# Side-chain swaps in a minibinder against an archaeal metalloprotease

The target was a metalloprotease, or possibly one domain of it, from unclassified Candidatus Hadarchaeia.

Target sequence: MNLKLKRDGLRAIDGHALKNFPRECCGLLLGKFGKNVIEVEEVVEAENVLGSPVAFEVDAELVFKAIKRAEKSGLELVGIYHSHPNIAAYVSSRDSEIMKLWQGFAWLIVSAAKERVVERKAYMPKDGEIGELEIAVM

Starting binder sequence: SAEELRREVLENFFDVLQILYDEIAAEAGGRLTGPEIFREAFRVLDSIISNGDEEGLARLLRAKAAR

Here is the predicted structure of the unmutated complex.
Amino acid sequence: MNLKLKRDGLRAIDGHALKNFPRECCGLLLGKFGKNVIEVEEVVEAENVLGSPVAFEVDAELVFKAIKRAEKSGLELVGIYHSHPNIAAYVSSRDSEIMKLWQGFAWLIVSAAKERVVERKAYMPKDGEIGELEIAVM
Amino acid sequence: SAEELRREVLENFFDVLQILYDEIAAEAGGRLTGPEIFREAFRVLDSIISNGDEEGLARLLRAKAAR
């Protein structure tokens, strides 16, 4: 299964992670669910209200606005992203705790160093398991 | 007050949303996907917040405190 993003969307995510380094950044992925693909059509940058290098929380009011706006455009929430400053793009124990809510959604993690994104990994929690998604740039 | 309860729910938004998610998932008995359950949980929470449903807000905060 693939997570498809536009190059501009991926650049926006990378830039967001670098701008916030060494704090975790986060945001929303809007798009469409396909049979074997999750298509990201829009990236919504969020403020990490915790301001932390090891945790994140998305502003609730932004989530309301983004979901309502997406519905008007024929899109839906398909995932979230966050960054791991100086940490590999793996599912941490803290990430695992919040993934219960995000079953069937794409979860994009970008590992950032001070001046560049080091790696990107995508996951989808489903049925008590966490699968890896292939990232495809379109 | 309803305003205070609304504020507290918003401060704990994702924890409260998880509570609704778990309730809907249990009621669905496997009939709904994760995104479908999420959308219903979100719709219910949006309604409670937008309508100033004080009883609904208080129930969710009690459920959160019990976890």
């Amino acid at each position: 299964m693939n997570l498809k993003l536009k190059r501009d969307g991926l650049r926006a995510i990378d830039g967001h992670a670098l701008k916030n380094f060494p704090r975790e950044c986060c945001g929303l992925l809007l798009g469409k669910f396909g049979k074997n693909v999750i298509e990201v059509e829009e990236v919504v940058e969020a403020e990490n209200v915790l301001g932390s290098p090891v945790a994140f929380e998305v502003d609730a009011e932004l989530v309301f606005k983004a979901i309502k706006r997406a519905e008007k455009s024929g899109l839906e929430l398909v995932g979230i992203y966050h960054s791991h400053p100086n940490i590999a793009a793996y599912v941490s124990s803290r990430d695992s705790e919040i993934m219960k809510l995000w079953q069937g959604f794409a979860w994009l993690i970008v590992s950032a160093a001070k001046e560049r994104v080091v790696e990107r990994k995508a996951y989808m929690p489903k049925d008590g398991e966490i699968g890896e998604l292939e990232i495809a740039v379109m | 007050s309803a305003e205070e309860l609304r504020r507290e729910v918003l401060e704990n938004f994702f924890d409260v949303l998880q509570i609704l998610y778990d309730e809907i998932a249990a009621e669905a008995g496997g009939r709904l996907t994760g995104p479908e359950i999420f959308r219903e949980a979100f719709r219910v929470l949006d309604s409670i917040i937008s309508n100033g449903d004080e009883e609904g807000l208080a129930r969710l905060l009690r459920a959160k405190a019990a976890r």

Nothing was measured in the laboratory: all structures and binding effects were predicted by computer.

## Trial 1: Phe38Lys

Phe38, on the binder's second helix, nestled among the target's Ile67, Leu77, Leu101, Trp102 and Phe105. Swapping it for lysine was expected to hurt badly. The variant could not be placed on the target with confidence, probably because burying a charge among such oily side chains is costly. Phe38 stayed.

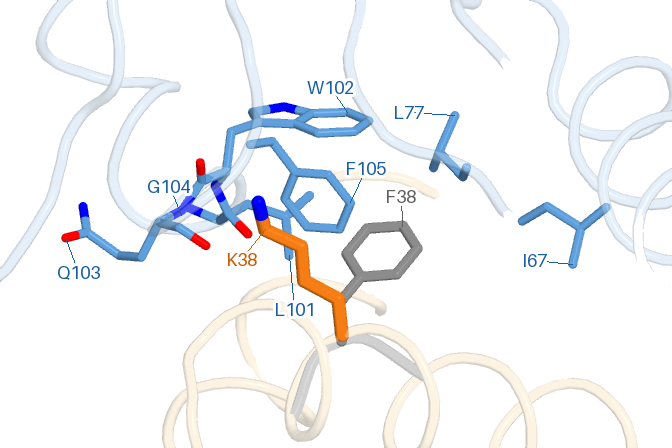
Phe38Lys laid onto the earlier design's pose, with the old side chain gray, the new one orange, and target residues including Ile67, Leu77, Trp102 and Phe105 blue. Here and below, any dashes link polar atoms that lie close in one sampled model; the discussion ignores those that don't recur across predictions.

## Trial 2: Gly34Asn

The binder's Gly34, also on the second helix, only grazed target Gln103. Asparagine here was expected to hurt and was dropped. It did rest against Gln103, but that contact may not have repaid the loss of glycine's small size and backbone freedom.

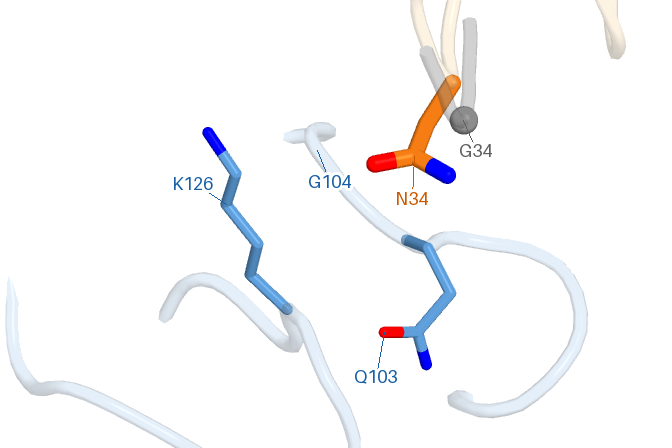
Gly34Asn beside target Gln103, Gly104 and Lys126.

## Trial 3: Phe13Val

On the binder's first helix, Phe13 lay against target Ala60 and Phe64. Little change was expected from valine, so the starting design stood. Valine reached both partners, while binder Leu10 picked up target Glu61 and Phe64, perhaps compensating for the missing ring.

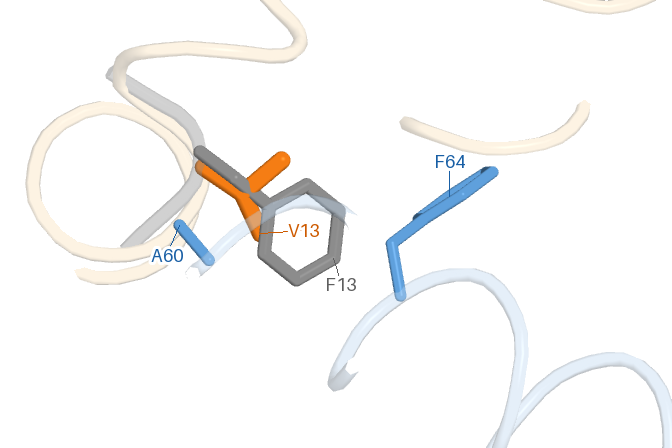
Phe13Val with target Ala60 and Phe64, the old binder laid onto the new pose.

## Trial 4: Glu40Arg

Glu40, on the binder's second helix, had no lasting contact with the target. Reversing its charge with arginine was expected to help, giving a new best design so far.

Arg40 found no steady partner either. Elsewhere, binder Leu17 and Tyr21 settled against target Trp102, and binder Gln18 hydrogen-bonded to it, while some contacts with target Val58 and Leu101 disappeared. The benefit may have been indirect; contacts at position 40 did not explain it.

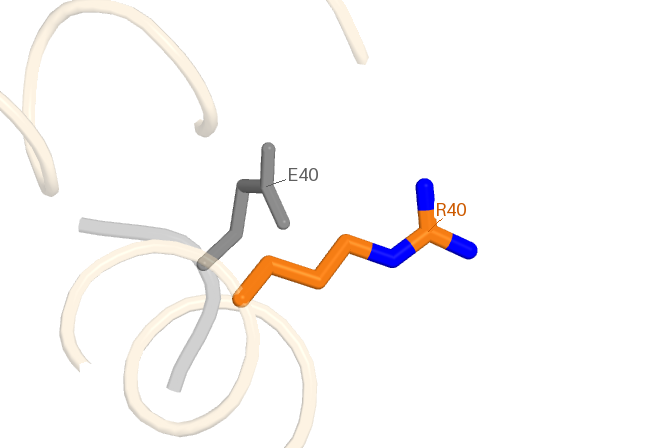
Glu40Arg, with no target residue near enough to be drawn.

## Trial 5: Gly34Pro

Binder Gly34 now brushed target Gln103 and Phe105. Proline was expected to hurt severely and was not kept. It pressed against Gln103, but binder Leu17, Gln18 and Tyr21 lost their new links to target Trp102. Proline's rigid backbone may have shifted how the helices met the target.

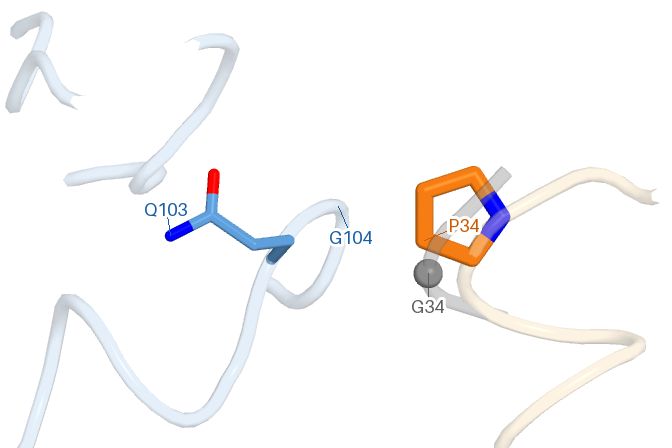
Gly34Pro near target Gln103 and Gly104.

## Trial 6: Gln18Lys

Gln18, on the binder's first helix, touched target Trp102 and hydrogen-bonded to it. The swap to lysine was expected to help, and it joined Arg40 in the best design so far.

Lys18 lay along target Leu101 and Trp102 and formed a hydrogen bond to the Leu101 backbone. Lysine plausibly suited this spot because its hydrocarbon stem can cover nonpolar surface while its charged tip reaches a carbonyl oxygen.

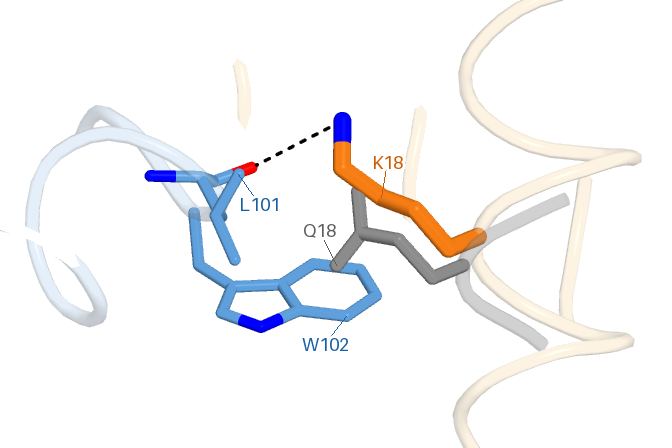
Gln18Lys with target Leu101 and Trp102.

## Trial 7: Gly34Leu

Leucine replaced binder Gly34, which still made only glancing contact with target Gln103 and Phe105. This was expected to hurt greatly, so glycine remained. Leu34 met target Gln103 and Gly104, but its binder neighbour Pro35 came away from Gly104 and Phe105. The added bulk seemed to crowd out an existing fit.

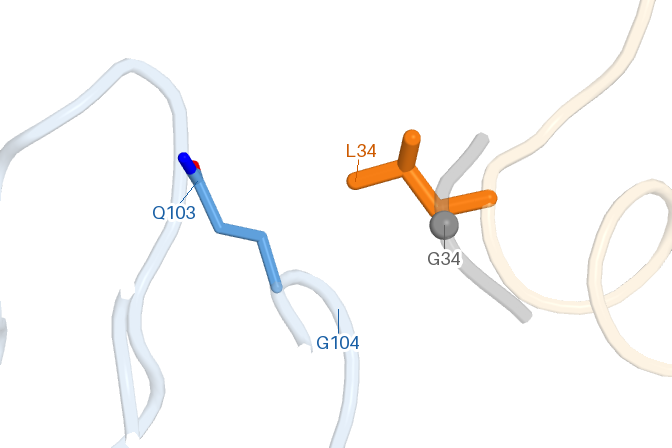
Gly34Leu next to target Gln103 and Gly104.

## Trial 8: Leu10Phe

Leu10, on the binder's first helix, leaned on target Phe64. Phenylalanine was expected to help and was carried forward with Lys18 and Arg40. Its ring kept Phe64 and also covered target Ala60 and Glu61, suggesting that a broad, flat side chain fitted this face of the target helix more fully.

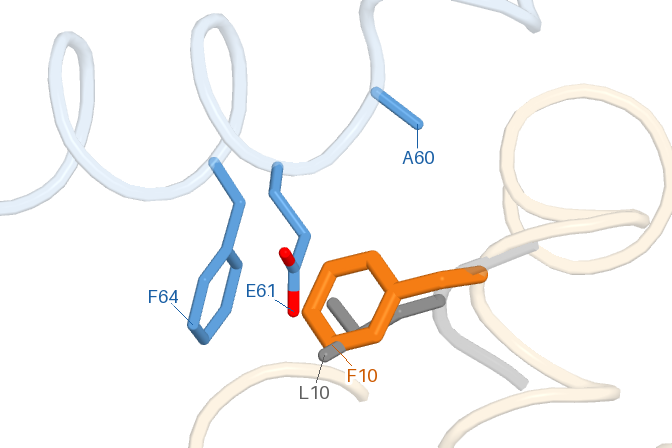
Leu10Phe with target Ala60, Glu61 and Phe64.

## Trial 9: Phe13Val

Binder Phe13, still against target Ala60 and Phe64, was again swapped for valine, now with Phe10 a helical turn away. This time the swap was expected to hurt badly, and it was discarded.

Val13 retained only Ala60. Binder Phe10 lost Ala60, and binder Leu17 lost target Trp102. The interface had apparently come to depend on the ring at position 13: a swap tolerated in one design need not be tolerated in its descendants.

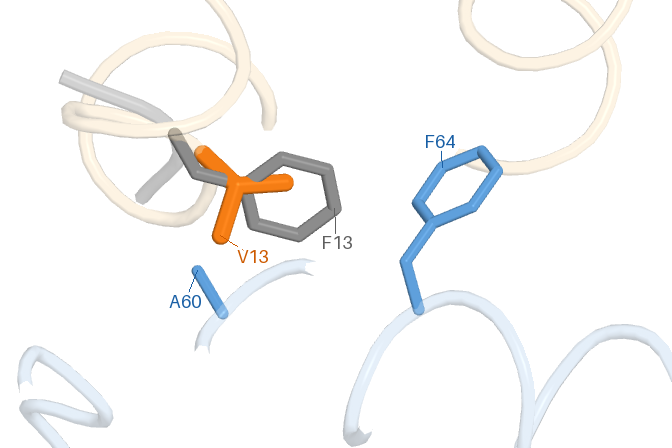
Phe13Val beside target Ala60 and Phe64.

## Trial 10: Gly34Leu

With Phe10 present, leucine was retried at binder Gly34, which skimmed target Gln103 and Phe105. It was again expected to hurt, though less sharply, and was left out. As before, Leu34 touched target Gln103 and Gly104 while binder Pro35 lost Gly104 and Phe105. Every replacement tried here fared poorly, pointing to a need for glycine's compactness or flexibility.

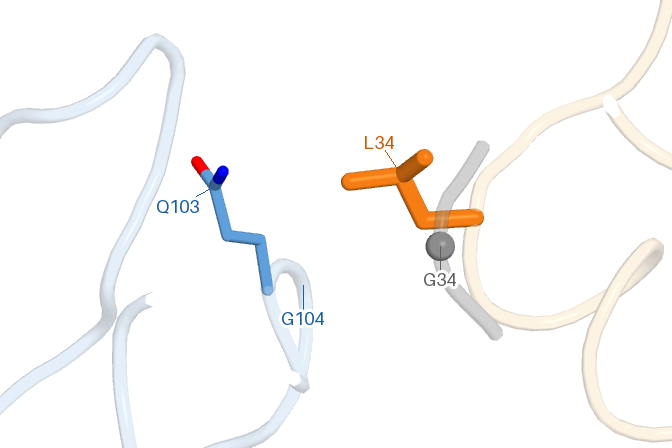
Gly34Leu with target Gln103 and Gly104.

## Trial 11: Phe14Trp

Phe14, on the binder's first helix, contacted target Phe56, Ala60 and Val63. Tryptophan was expected to make little difference and was not adopted. The larger ring kept Val63 but exchanged the other partners for target Val58 and Trp102, apparently an even trade.

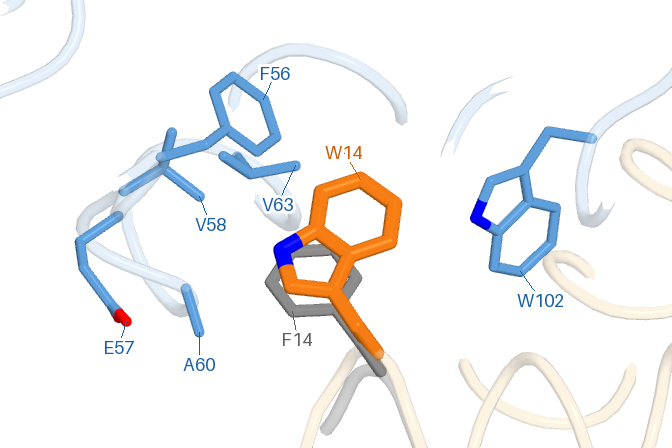
Phe14Trp among target Phe56, Val58, Ala60, Val63 and Trp102.

## Trial 12: Leu17Tyr

The binder's Leu17 rested on target Trp102 from the first helix. Tyrosine in its place was expected to hurt severely, so leucine stayed.

Tyr17 hydrogen-bonded to the backbone of target Leu101 but did not lie against Trp102. Binder Lys18 and Tyr21 also lost that ring, while binder Phe14 gained it and left target Val63. The new hydrogen bond probably could not make up for this disrupted nonpolar packing.

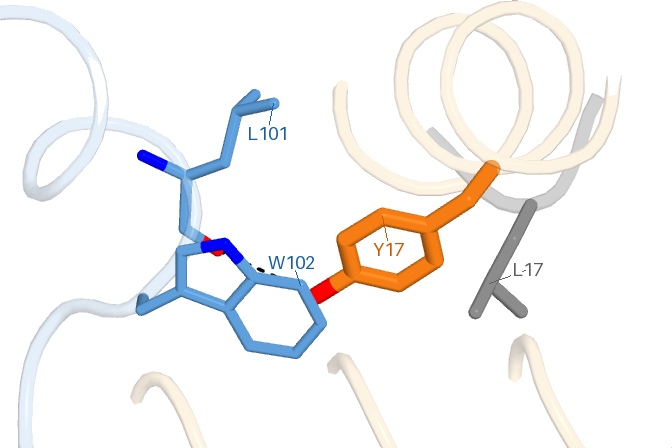
Leu17Tyr near target Leu101 and Trp102.

## Trial 13: Asp46Met

On the binder's second helix, Asp46 touched target Phe64 and Lys68, forming a salt bridge with the latter. Methionine was expected to hurt greatly and was rejected. No reliable bound arrangement emerged, so its contacts were unknown. Losing the negative charge opposite Lys68 was a likely cause.

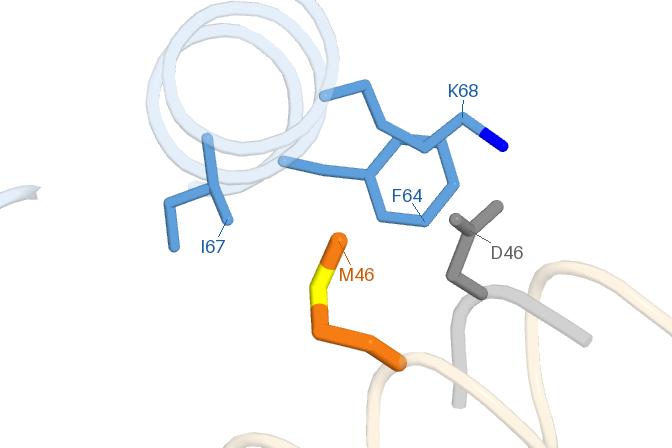
Asp46Met with target Phe64, Ile67 and Lys68.

## Trial 14: Phe38Tyr

In the best design so far, Phe38 sat among target Ile67, Leu77, Trp102 and Phe105. Tyrosine, which adds only a hydroxyl, was expected to hurt, and phenylalanine was retained.

Tyr38 held Leu77 and Phe105 but lost Ile67 and Trp102, and the salt bridge from binder Arg43 to target Glu71 broke. Together with the lysine result, this suggested a pocket poorly suited to polar groups.

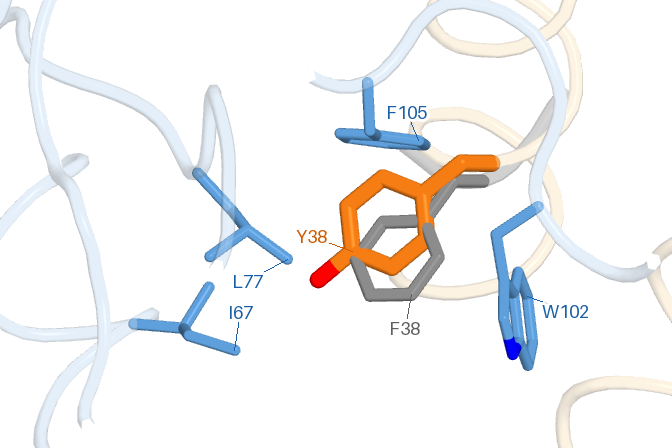
Phe38Tyr among target Ile67, Leu77, Trp102 and Phe105.

## Trial 15: Asp46Glu

Binder Asp46, lying against target Phe64 and paired with target Lys68, was lengthened to glutamate. The expected effect was about neutral, and aspartate stayed. Glu46 preserved both contacts and the salt bridge. Set beside methionine, it implied that charge mattered more here than exact length.

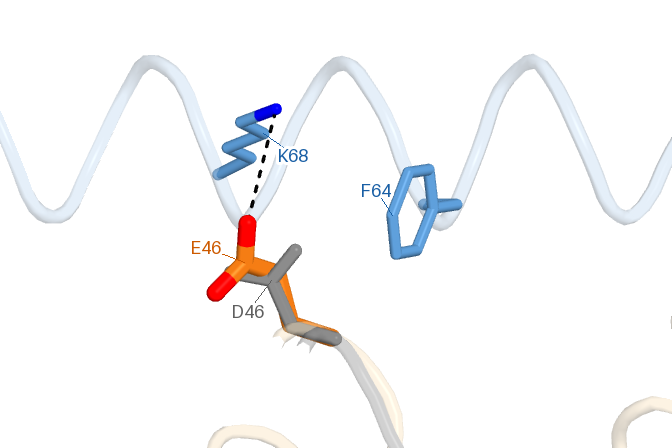
Asp46Glu beside target Phe64 and Lys68.

## Trial 16: Phe10Ala

Binder Phe10 spanned target Ala60, Glu61 and Phe64. Trimming it to alanine was expected to hurt, so the ring was kept. Ala10 scarcely reached Ala60; on the other helix, binder Ile49 left Phe64 and binder Ser50 lost its hydrogen bond to target Lys68. As in trial 8, broader coverage seemed to pay at this position.

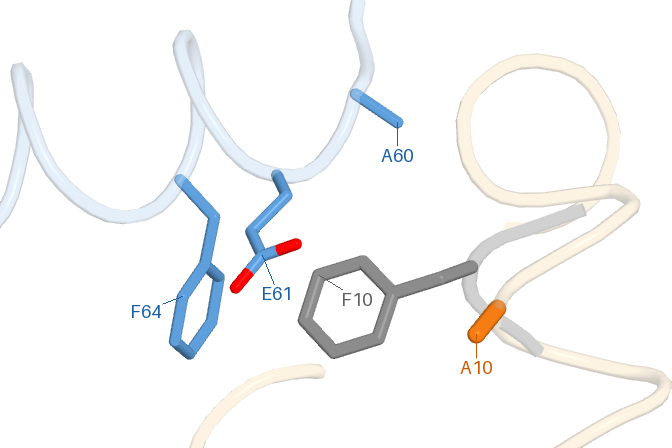
Phe10Ala with target Ala60, Glu61 and Phe64.

## Trial 17: Arg6Lys

Arg6, early in the binder's first helix, formed a salt bridge with target Glu61. Lysine was expected neither to help nor to hurt appreciably, and arginine remained. Lys6 had no persistent target contact, so this bridge probably contributed little.

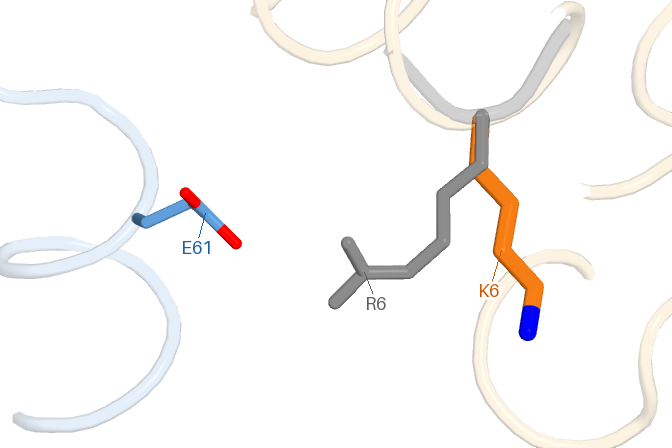
Arg6Lys near target Glu61.

## Trial 18: Phe14Leu

Binder Phe14, against target Phe56, Ala60 and Val63, was swapped for leucine. Predicted binding was essentially unchanged, and the swap was not taken up. Leu14 touched target Phe56 and Trp102, while binder Leu17 lost Trp102. As with tryptophan, a different hydrophobic side chain appeared able to find comparable partners.

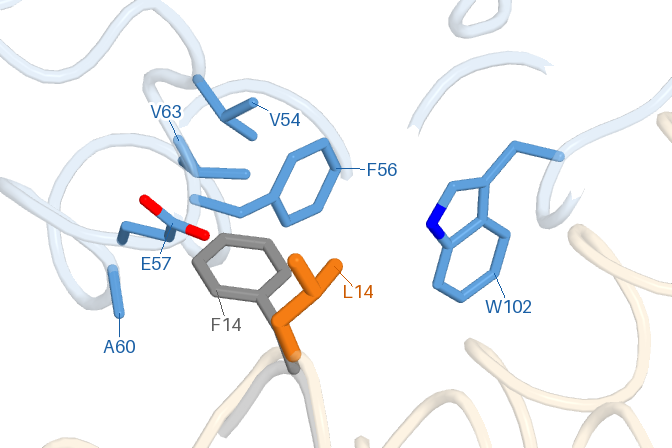
Phe14Leu among target Phe56, Ala60, Val63 and Trp102.

## The final design

The overall best design carried Leu10Phe + Gln18Lys + Glu40Arg. Together these swaps were expected to help greatly relative to the start, and the interface was predicted with confidence.

Final binder sequence: SAEELRREVFENFFDVLKILYDEIAAEAGGRLTGPEIFRRAFRVLDSIISNGDEEGLARLLRAKAAR

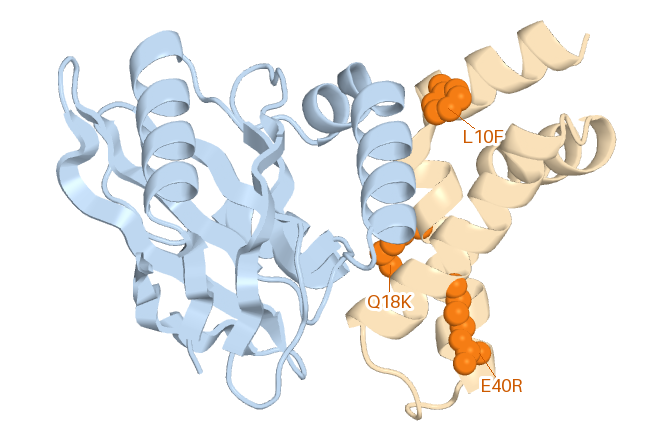
The whole final complex, with the target pale blue, the binder pale orange, and side chains that differ from the start as orange spheres.

## What this target wants from a binder

The predictions favored hydrophobic coverage of the target helix around Ala60 and Phe64, with phenylalanine at binder positions 10 and 13. Position 14 was more forgiving, accepting leucine or tryptophan as well. Binder Phe38 suited the pocket formed by target Ile67, Leu77, Trp102 and Phe105, while binder Leu17 and Lys18 were preferred against the loop bearing Trp102.

Among charged positions, the predictions favored an acidic side chain at binder position 46, facing target Lys68, and arginine at position 40 despite its lack of a steady partner. Binder Tyr21, Pro35, Phe42 and Ile49 added packing, and Arg39, Arg43 and Ser50 added polar links, although none of these was swapped.

The predictions disfavored polar groups at binder position 38, tyrosine at 17, methionine at 46, every tested replacement of Gly34, and smaller side chains at 10 or, in the improved design, 13. A new contact was a poor bargain when it came with the loss of neighbouring ones, as at positions 17 and 34.